Binder mutations at a helical surface of a STAS/SEC14 domain-containing protein

This site on a STAS/SEC14 domain-containing protein from Paracoccaceae mixes aromatic and aliphatic side chains with amides, charges and exposed backbone. The chemical problem is to cover nonpolar surface while compensating the polar groups nearby for the water they lose.

Target sequence: MPVTYDIDKTDHLVTARYSGNVTLDEIAAMFSAYVEDPDFRTDRPHLADLSGVTGTDIGFAETYTLFSMFLRSYAQPDHQLRIAIHALDPATFGIARIFQNLAESSDAIDVELFDTPDAARNWALSRNLASTAPPHG

Starting sequence of the 75-residue minibinder: GHLDPMAERYNAAVDLMEEQYEHKAPLLSPEERAVAVRVVRGIADRMLRELPGTGDPEQRREVARRLRALRRQLR

This is the structural model for those sequences.
């Protein structure tokens, strides 16, 4: 599967790993599978690891569709969901920036990009729920 | 010369946004266009703020010029 997810209930994190040529349908399928997983939770932060992506046809319209799906499934009162994205390659960096910018119009989802998986994981796991302070470096 | 990895990443992001806008602009509803313009301007602003002061100065200036041009061409 070019897009897979792994739930870590101990660390309260779900990691989505992307590899090869990634399509909108594959991402949507993974997302639908996670939403139907018995261990699905709306308050579990995400790590999206795009380091394995070698190609994609995803652009602005597809990214907007993905953001809308995330917003509908994860938005809840008094909680801001963290999505940490590891995307360094030229192929994926722009897509991650589009997603991040869409999220800036919403109070429901906070998106940040990271150069390493460890930095992404640490930020995703840090407690910054209901906080009104912006997460500046 | 040698490509600066940050400039390469930034240039690819600009290429993506230009390509998407060029191919999609005639097909967008007014609401979709407003969202696309807002997103692209926001990305350009953020990338200009985060553009590192290190690396190849000429490649950095070219990226900055492209980001500013991208902001201007979307109305």
């Amino acid at each position: 599967m070019p897009v897979t997810y792994d739930i870590d209930k101990t660390d309260h994190l779900v990691t989505a790993r992307y590899s090869g040529n990634v399509t909108l349908d594959e991402i949507a399928a993974m997302f639908s599978a996670y939403v139907e997983d018995p261990d699905f939770r709306t308050d579990r932060p995400h790590l999206a690891d795009l380091s394995g992506v070698t190609g994609t046809d995803i652009g602005f319209a597809e990214t907007y569709t993905l953001f809308s799906m995330f917003l509908r499934s994860y938005a809840q009162p008094d909680h801001q969901l963290r999505i940490a994205i590891h995307a360094l390659d030229p192929a994926t960096f722009g897509i991650a920036r589009i997603f991040q910018n869409l999220a800036e119009s919403s109070d429901a989802i906070d998106v940040e990009l990271f150069d390493t998986p460890d930095a992404a994981r640490n930020w995703a796991l840090s407690r910054n729920l209901a906080s009104t302070a912006p997460p500046h470096g | 010369g040698h490509l600066d990895p940050m400039a390469e990443r930034y240039n690819a992001a600009v290429d993506l946004m230009e390509e998407q806008y060029e191919h999609k602009a005639p097909l967008l509803s007014p609401e979709e266009r407003a969202v696309a313009v807002r997103v692209v301007r926001g990305i350009a602003d953020r990338m200009l703020r985060e553009l590192p002061g290190t690396g190849d100065p000429e490649q950095r200036r070219e990226v900055a010029r492209r980001l500013r041009a991208l902001r201007r061409q979307l109305r």

All structures and binding changes here come from a computational model, and none is measured. The binder meets the target with its first two helices. Each candidate adds one mutation to the running best, initially the starting design, and mutations always refer to binder residues.

R38L, on helix 2, seems inconsequential for predicted binding. The arginine only grazes target N101 and S105, and the leucine only grazes N101, which suggests a peripheral position. Binder R9 also loses its hydrogen bond to the target L88 backbone and its salt bridge with target D115, at no evident cost. The starting design remains the running best.

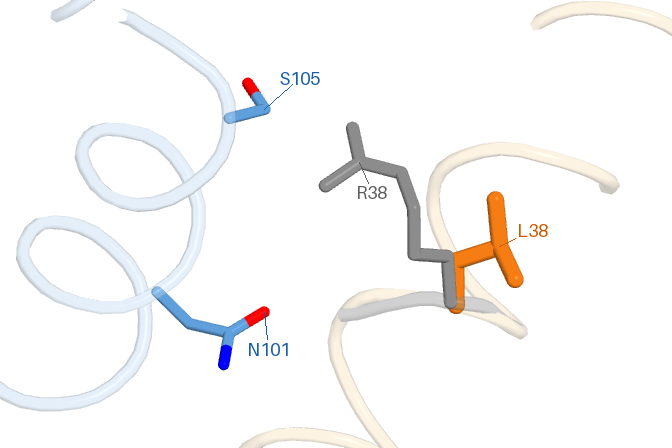
R38L near target N101 and S105, with the old side chain gray, the new one orange and target residues blue. Here and below, any dashes link polar atoms that lie close in one sampled model; the description keeps to bonds found in a majority of the models.

In the V39H variant, the modelled interaction with the target is strengthened. The valine, on helix 2, rests against target I98, N101 and L102. Histidine keeps the L102 contact and hydrogen bonds to N101 through both side chain and backbone, while binder V35 loses touch with target Y64. Pairing with the target amide may explain the gain in this background. V39H is carried forward.

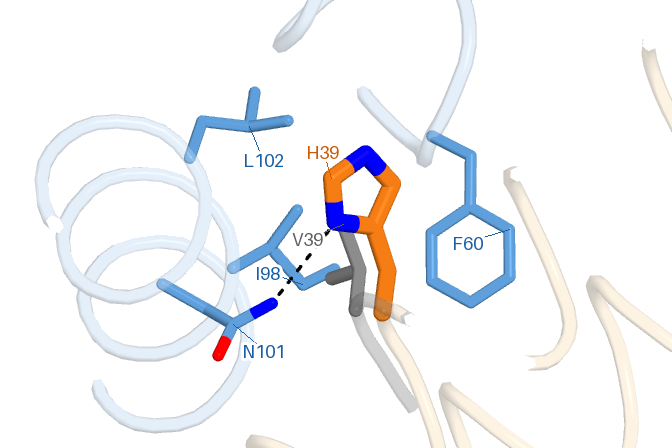
V39H with target F60, I98, N101 and L102.

L3I is predicted to make the binder inferior to the running best. Neither leucine nor isoleucine keeps a lasting contact with the target from this loop position, and binder R46 gains packing against target R97. These contacts do not explain the decline, and L3 stays.

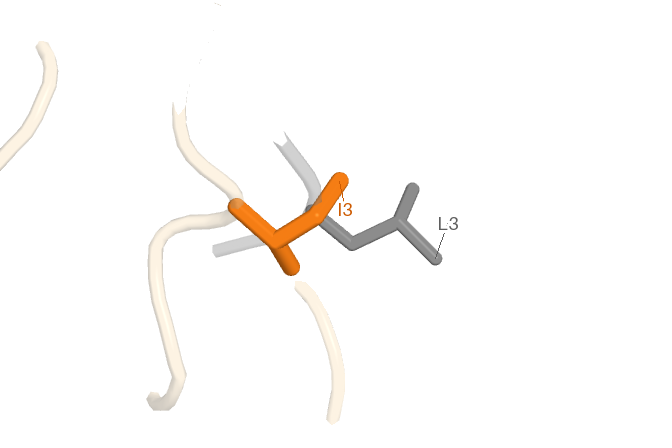
L3I, with no target residue near enough to draw.

The binder bearing R9I is expected to stick far worse than the running best. The arginine, on helix 1, lies against target L88 and F93, whereas the isoleucine variant cannot be placed reliably. A shorter, branched side chain may be unable to span those residues, and R9 is kept.

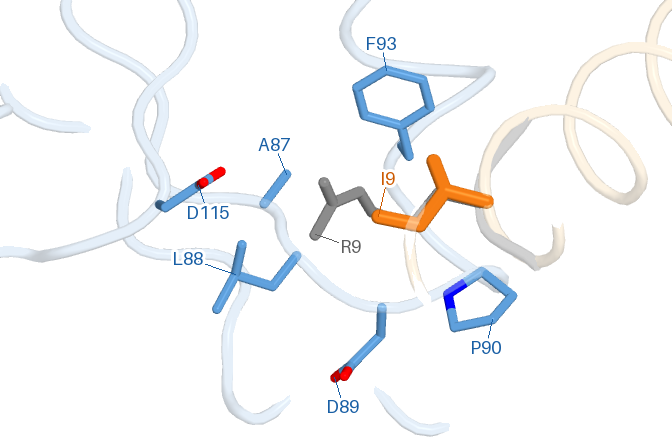
R9I laid onto the earlier design's pose, near target L88, P90, F93 and D115.

For Q20L, the model expects binding to fall sharply. The glutamine, on helix 1, sits against target G59 and F60 and hydrogen bonds to the F60 backbone. The variant has no dependable bound arrangement. Leucine is similar in size but cannot make that bond, so the amide probably matters. Q20 stays.

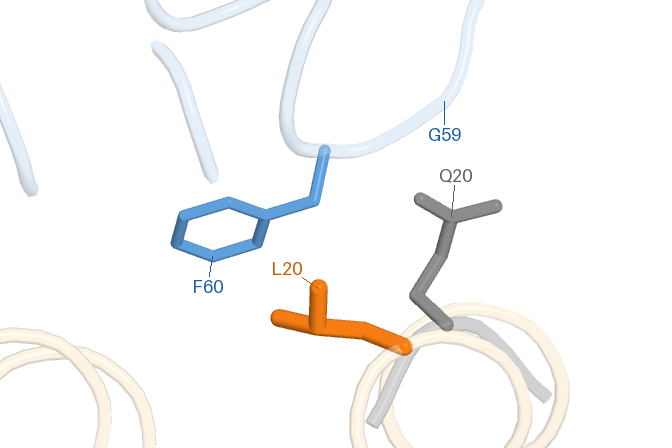
Q20L beside target G59 and F60.

Q20D, when placed in the running best, appears highly unfavorable to computed binding. Its position on the target is uncertain, so no new contacts can be described. Aspartate is polar, but it is shorter than glutamine, negatively charged and lacks a side-chain hydrogen-bond donor. The target F60 backbone seems to need a partner of suitable reach and chemistry, and glutamine is again retained.

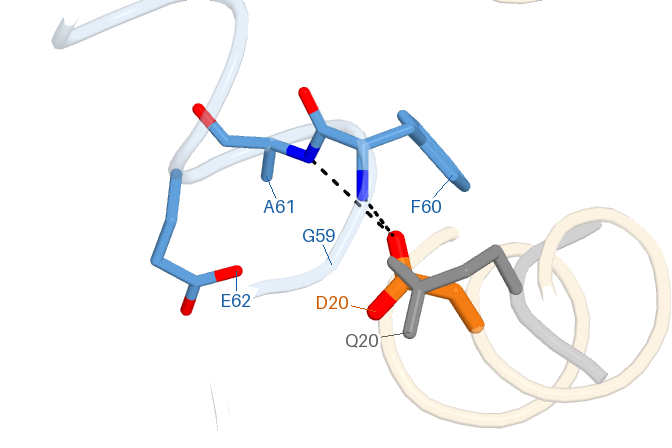
Q20D with target G59, F60, A61 and E62.

In the R46D variant, the predicted interaction is greatly weakened. The arginine, on helix 2, forms a salt bridge with target E104 and leans on target Q100, despite lying near the like charge of target R97. The variant yields no trustworthy complex. Aspartate would remove the bridge and might repel E104, and the mutation is dropped.

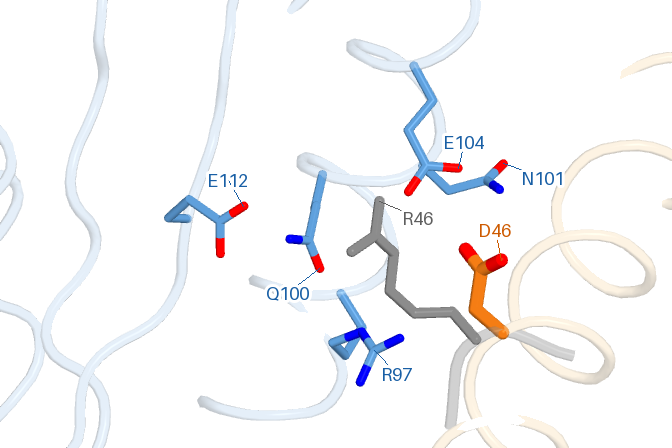
R46D among target R97, Q100, N101, E104 and E112.

In terms of modelled binding, E50Q makes the binder far inferior to the running best. The glutamate, on helix 2, pairs with the positive charge of target R97, and with glutamine the binding mode is unresolved. Because the two side chains are close in shape, the missing charge is the likely cause. E50 is kept.

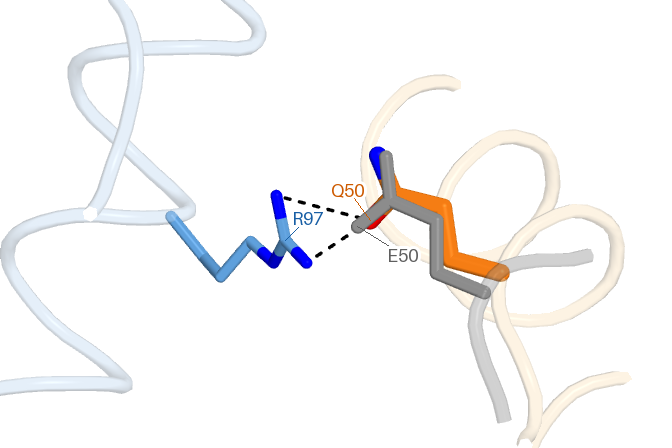
E50Q and target R97.

With R9H, the binder is predicted to hold the target much less well than the running best does. No reliable structure shows what replaces arginine's packing against target L88 and F93. Histidine, like isoleucine, lacks both the reach and the steady positive charge of arginine, and either could matter. R9 remains.

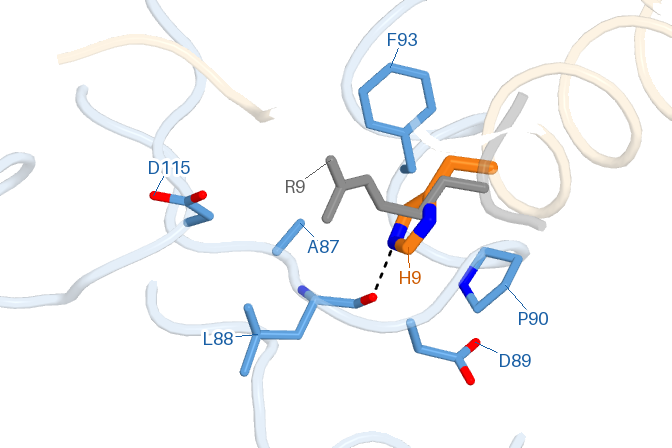
R9H near target L88, P90, F93 and D115.

For Y10R, the model expects a large drop in binding. The tyrosine, on helix 1, meets the ring of target F93, while the arginine variant finds no convincing placement. A flexible cation is probably a poor substitute for an aromatic partner here, and the running best is unchanged.

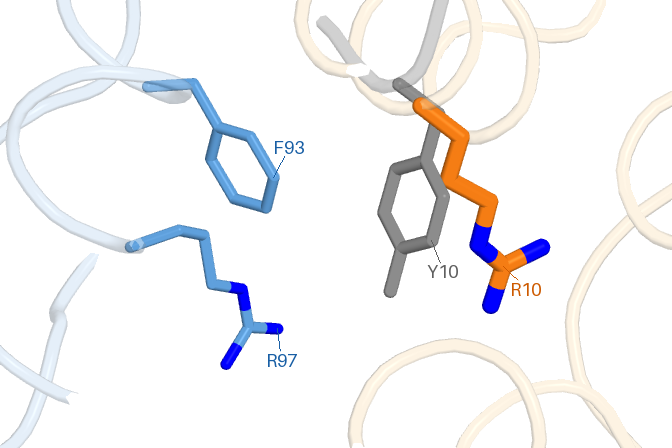
Y10R with target F93 and R97.

Y10V seems strongly unfavorable to predicted binding. Its bound geometry is also uncertain. Valine is nonpolar but may be too small to reach target F93 as tyrosine does. Together, the two substitutions suggest that this position needs a large, flat side chain, and Y10 stays.

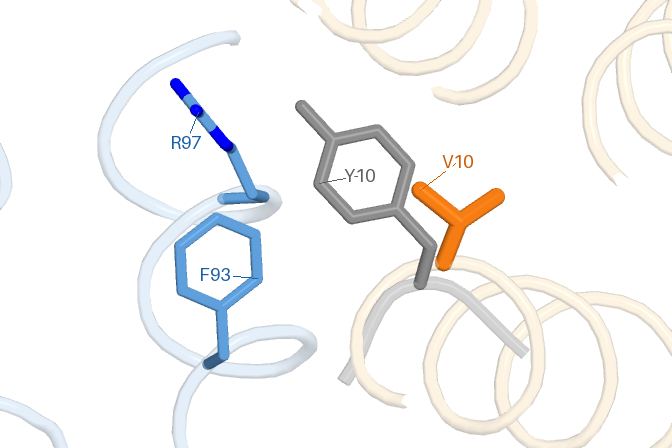
Y10V with target F93 and R97.

In the E32F variant, the computed interaction is strengthened. The glutamate, on helix 2, has no stable target partner, but phenylalanine settles against target F60, A61 and Y64. Binder H39 gains contact with F60 and loses its backbone hydrogen bond to target N101, while binder Q20 and V40 give up their packing against F60. Covering the aromatic patch with another ring plausibly outweighs those losses. E32F joins V39H in the running best.

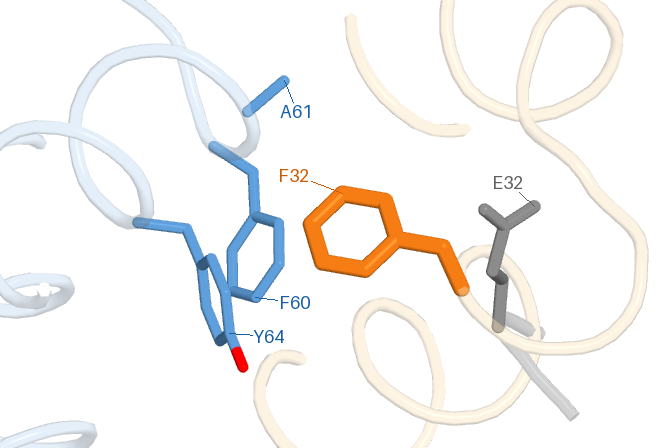
E32F with target F60, A61 and Y64.

R46E is predicted to leave the binder far inferior to the running best. The arginine now lies against target R97 and still bridges to target E104, whereas the variant has no well-defined place on the target. Glutamate is longer than aspartate yet also fares badly, consistent with an acid being unwelcome beside E104. R46 is retained.

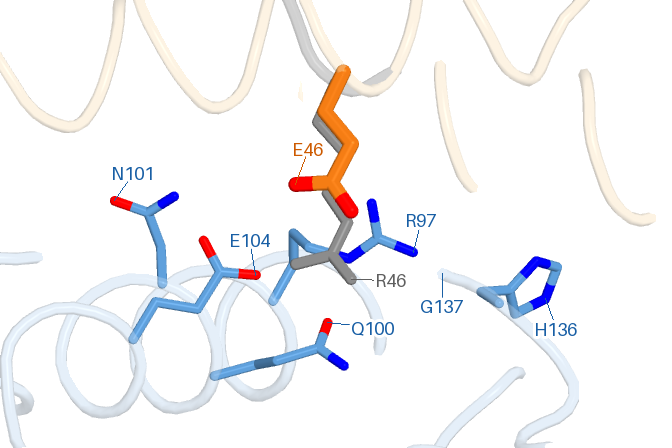
R46E laid onto the earlier design's pose, near target R97, Q100, N101 and E104.

The binder bearing I43F sticks far worse than the running best in the model. The isoleucine, on helix 2, fits against target R97, I98 and N101, and phenylalanine keeps only R97. Elsewhere, binder M17 gains contact with target I98, binder V35 with target Y64, and binder H39 recovers its backbone hydrogen bond to N101. These gains do not compensate, perhaps because the ring is too bulky for this spot on the target helix. I43 stays.

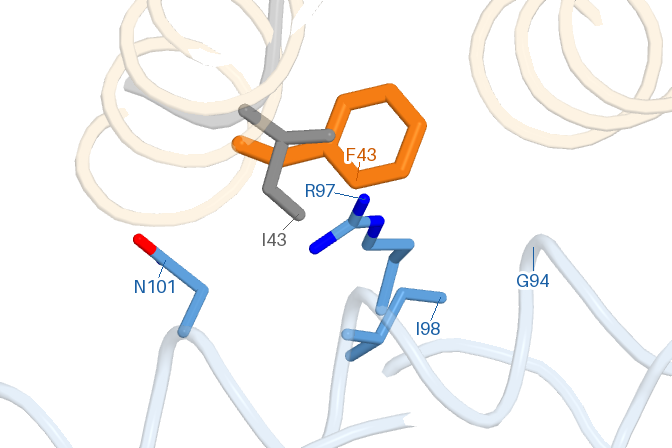
I43F with target G94, R97, I98 and N101.

For A12I, binding is expected to fall steeply. The alanine, on helix 1, touches target P90, and the isoleucine variant cannot be positioned with any certainty. A methyl group may be about all that fits against this target loop, so that extra bulk holds the helix away. A12 is kept.

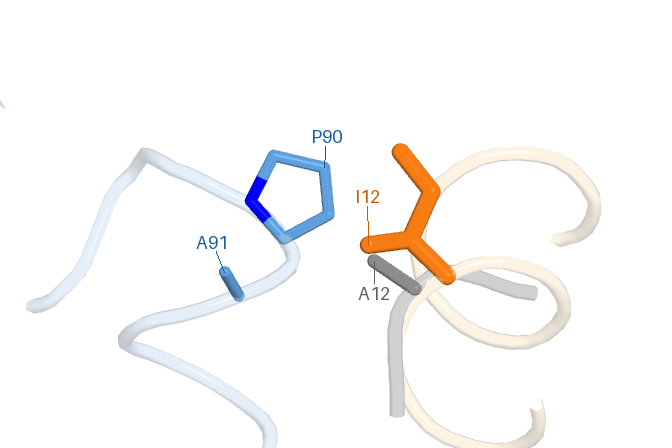
A12I beside target P90 and A91.

R46H, placed in the running best, looks very unfavorable to modelled binding. No credible complex emerges to show a replacement for arginine's salt bridge with target E104. Histidine is mostly neutral, so repulsion alone is unlikely to explain all the results at this position. Loss of a long, positive side chain fits the aspartate, glutamate and histidine variants alike. R46 remains.

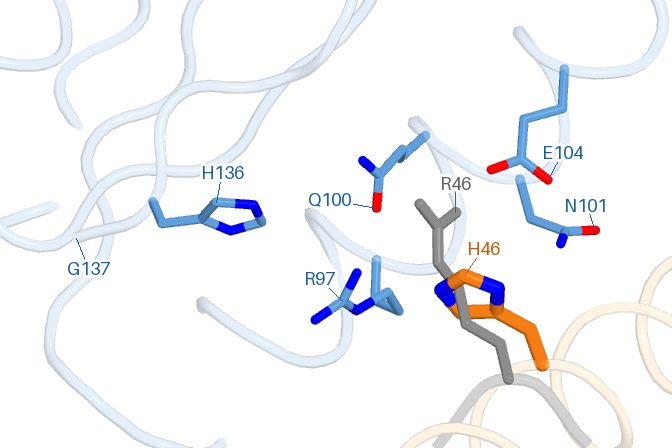
R46H near target R97, Q100, N101 and E104.

In the V40F variant, the predicted interaction is greatly strengthened. In the running best, this helix 2 valine has no persistent target contact, whereas phenylalanine reaches target F60. The larger ring probably fills vacant space and buries more aromatic surface. The contrast with I43F suggests that added bulk helps where the existing side chain falls short of the target. V40F is carried forward with V39H and E32F.

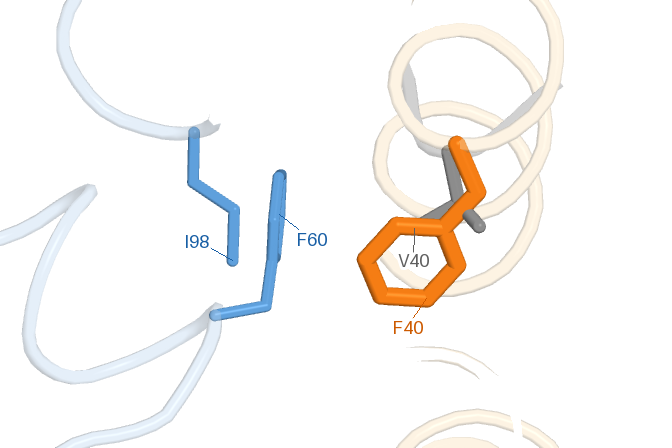
V40F with target F60 and I98.

L16E makes the binder much inferior to the running best in computed binding. The leucine, on helix 1, covers target G94 and I95, and the glutamate variant has no reliable bound structure. Burying a carboxylate against glycine and isoleucine would strip away its water without offering a countercharge, which is the likely penalty. L16 stays.

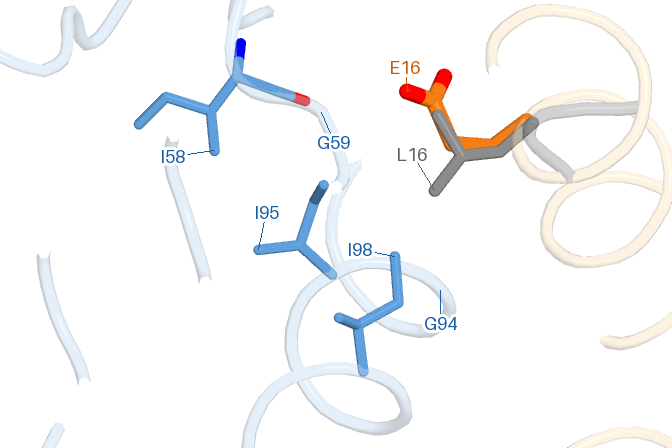
L16E laid onto the earlier design's pose, near target I58, G59, G94, I95 and I98.

The binder bearing H39T is predicted to stick about as well as the running best. Histidine contacts target F60 and L102 and hydrogen bonds to target N101. Threonine instead nestles against target F60, I98 and N101, and binder V35 regains target Y64. The hydrogen bond thus seems dispensable in this background, perhaps because packing replaces it. With no clear gain, H39 is kept.

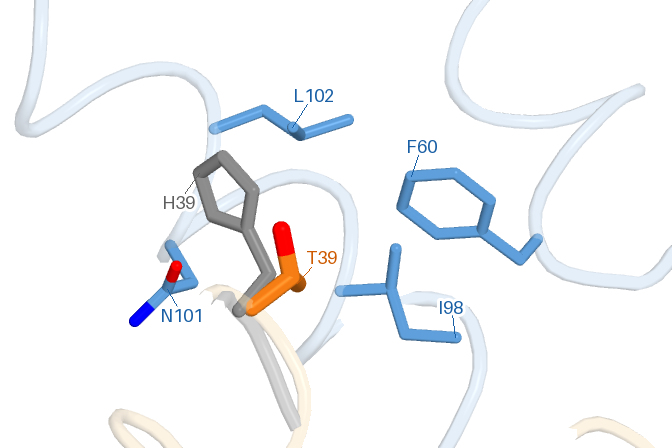
H39T with target F60, I98, N101 and L102.

The best design of the series combines E32F, V39H and V40F. It is predicted to bind far better than the starting design, and its interface is modelled with confidence.

Final sequence: GHLDPMAERYNAAVDLMEEQYEHKAPLLSPEFRAVAVRHFRGIADRMLRELPGTGDPEQRREVARRLRALRRQLR

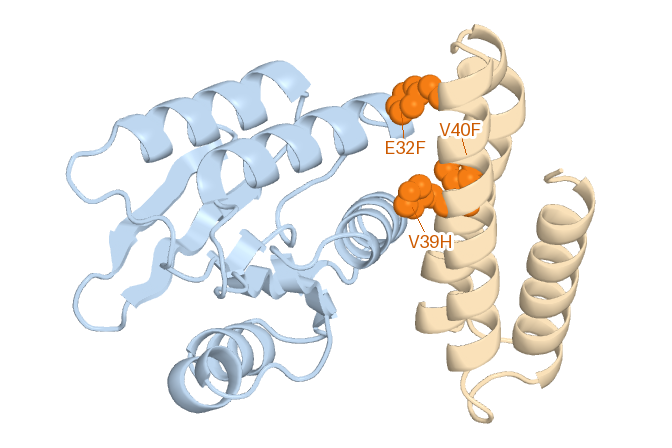
The whole final complex, with the target pale blue, the binder pale orange and the side chains that differ from the start as orange spheres.

The predictions favor aromatic cover around target F60, supplied by phenylalanines at binder positions 32 and 40, with binder V35 and A36 alongside. Binder position 39 does better with histidine than with valine, and threonine serves about as well as histidine once both phenylalanines are present. Further along helix 2, the model prefers the branched I43 against target I98 and its neighbors, a long cation at position 46 for target E104, and an acid at position 50 for target R97.

On helix 1, the predictions favor the long R9 and aromatic Y10 against target F93, the small A12 against target P90, the nonpolar L16 over target G94 and I95, and the Q20 amide at the target F60 backbone. They argue against extra bulk at binder positions 12 and 43, acids at 16 and 20, replacing the amide at 20 with hydrocarbon, shortening the side chain at 9, removing the ring at 10, and breaking either salt bridge.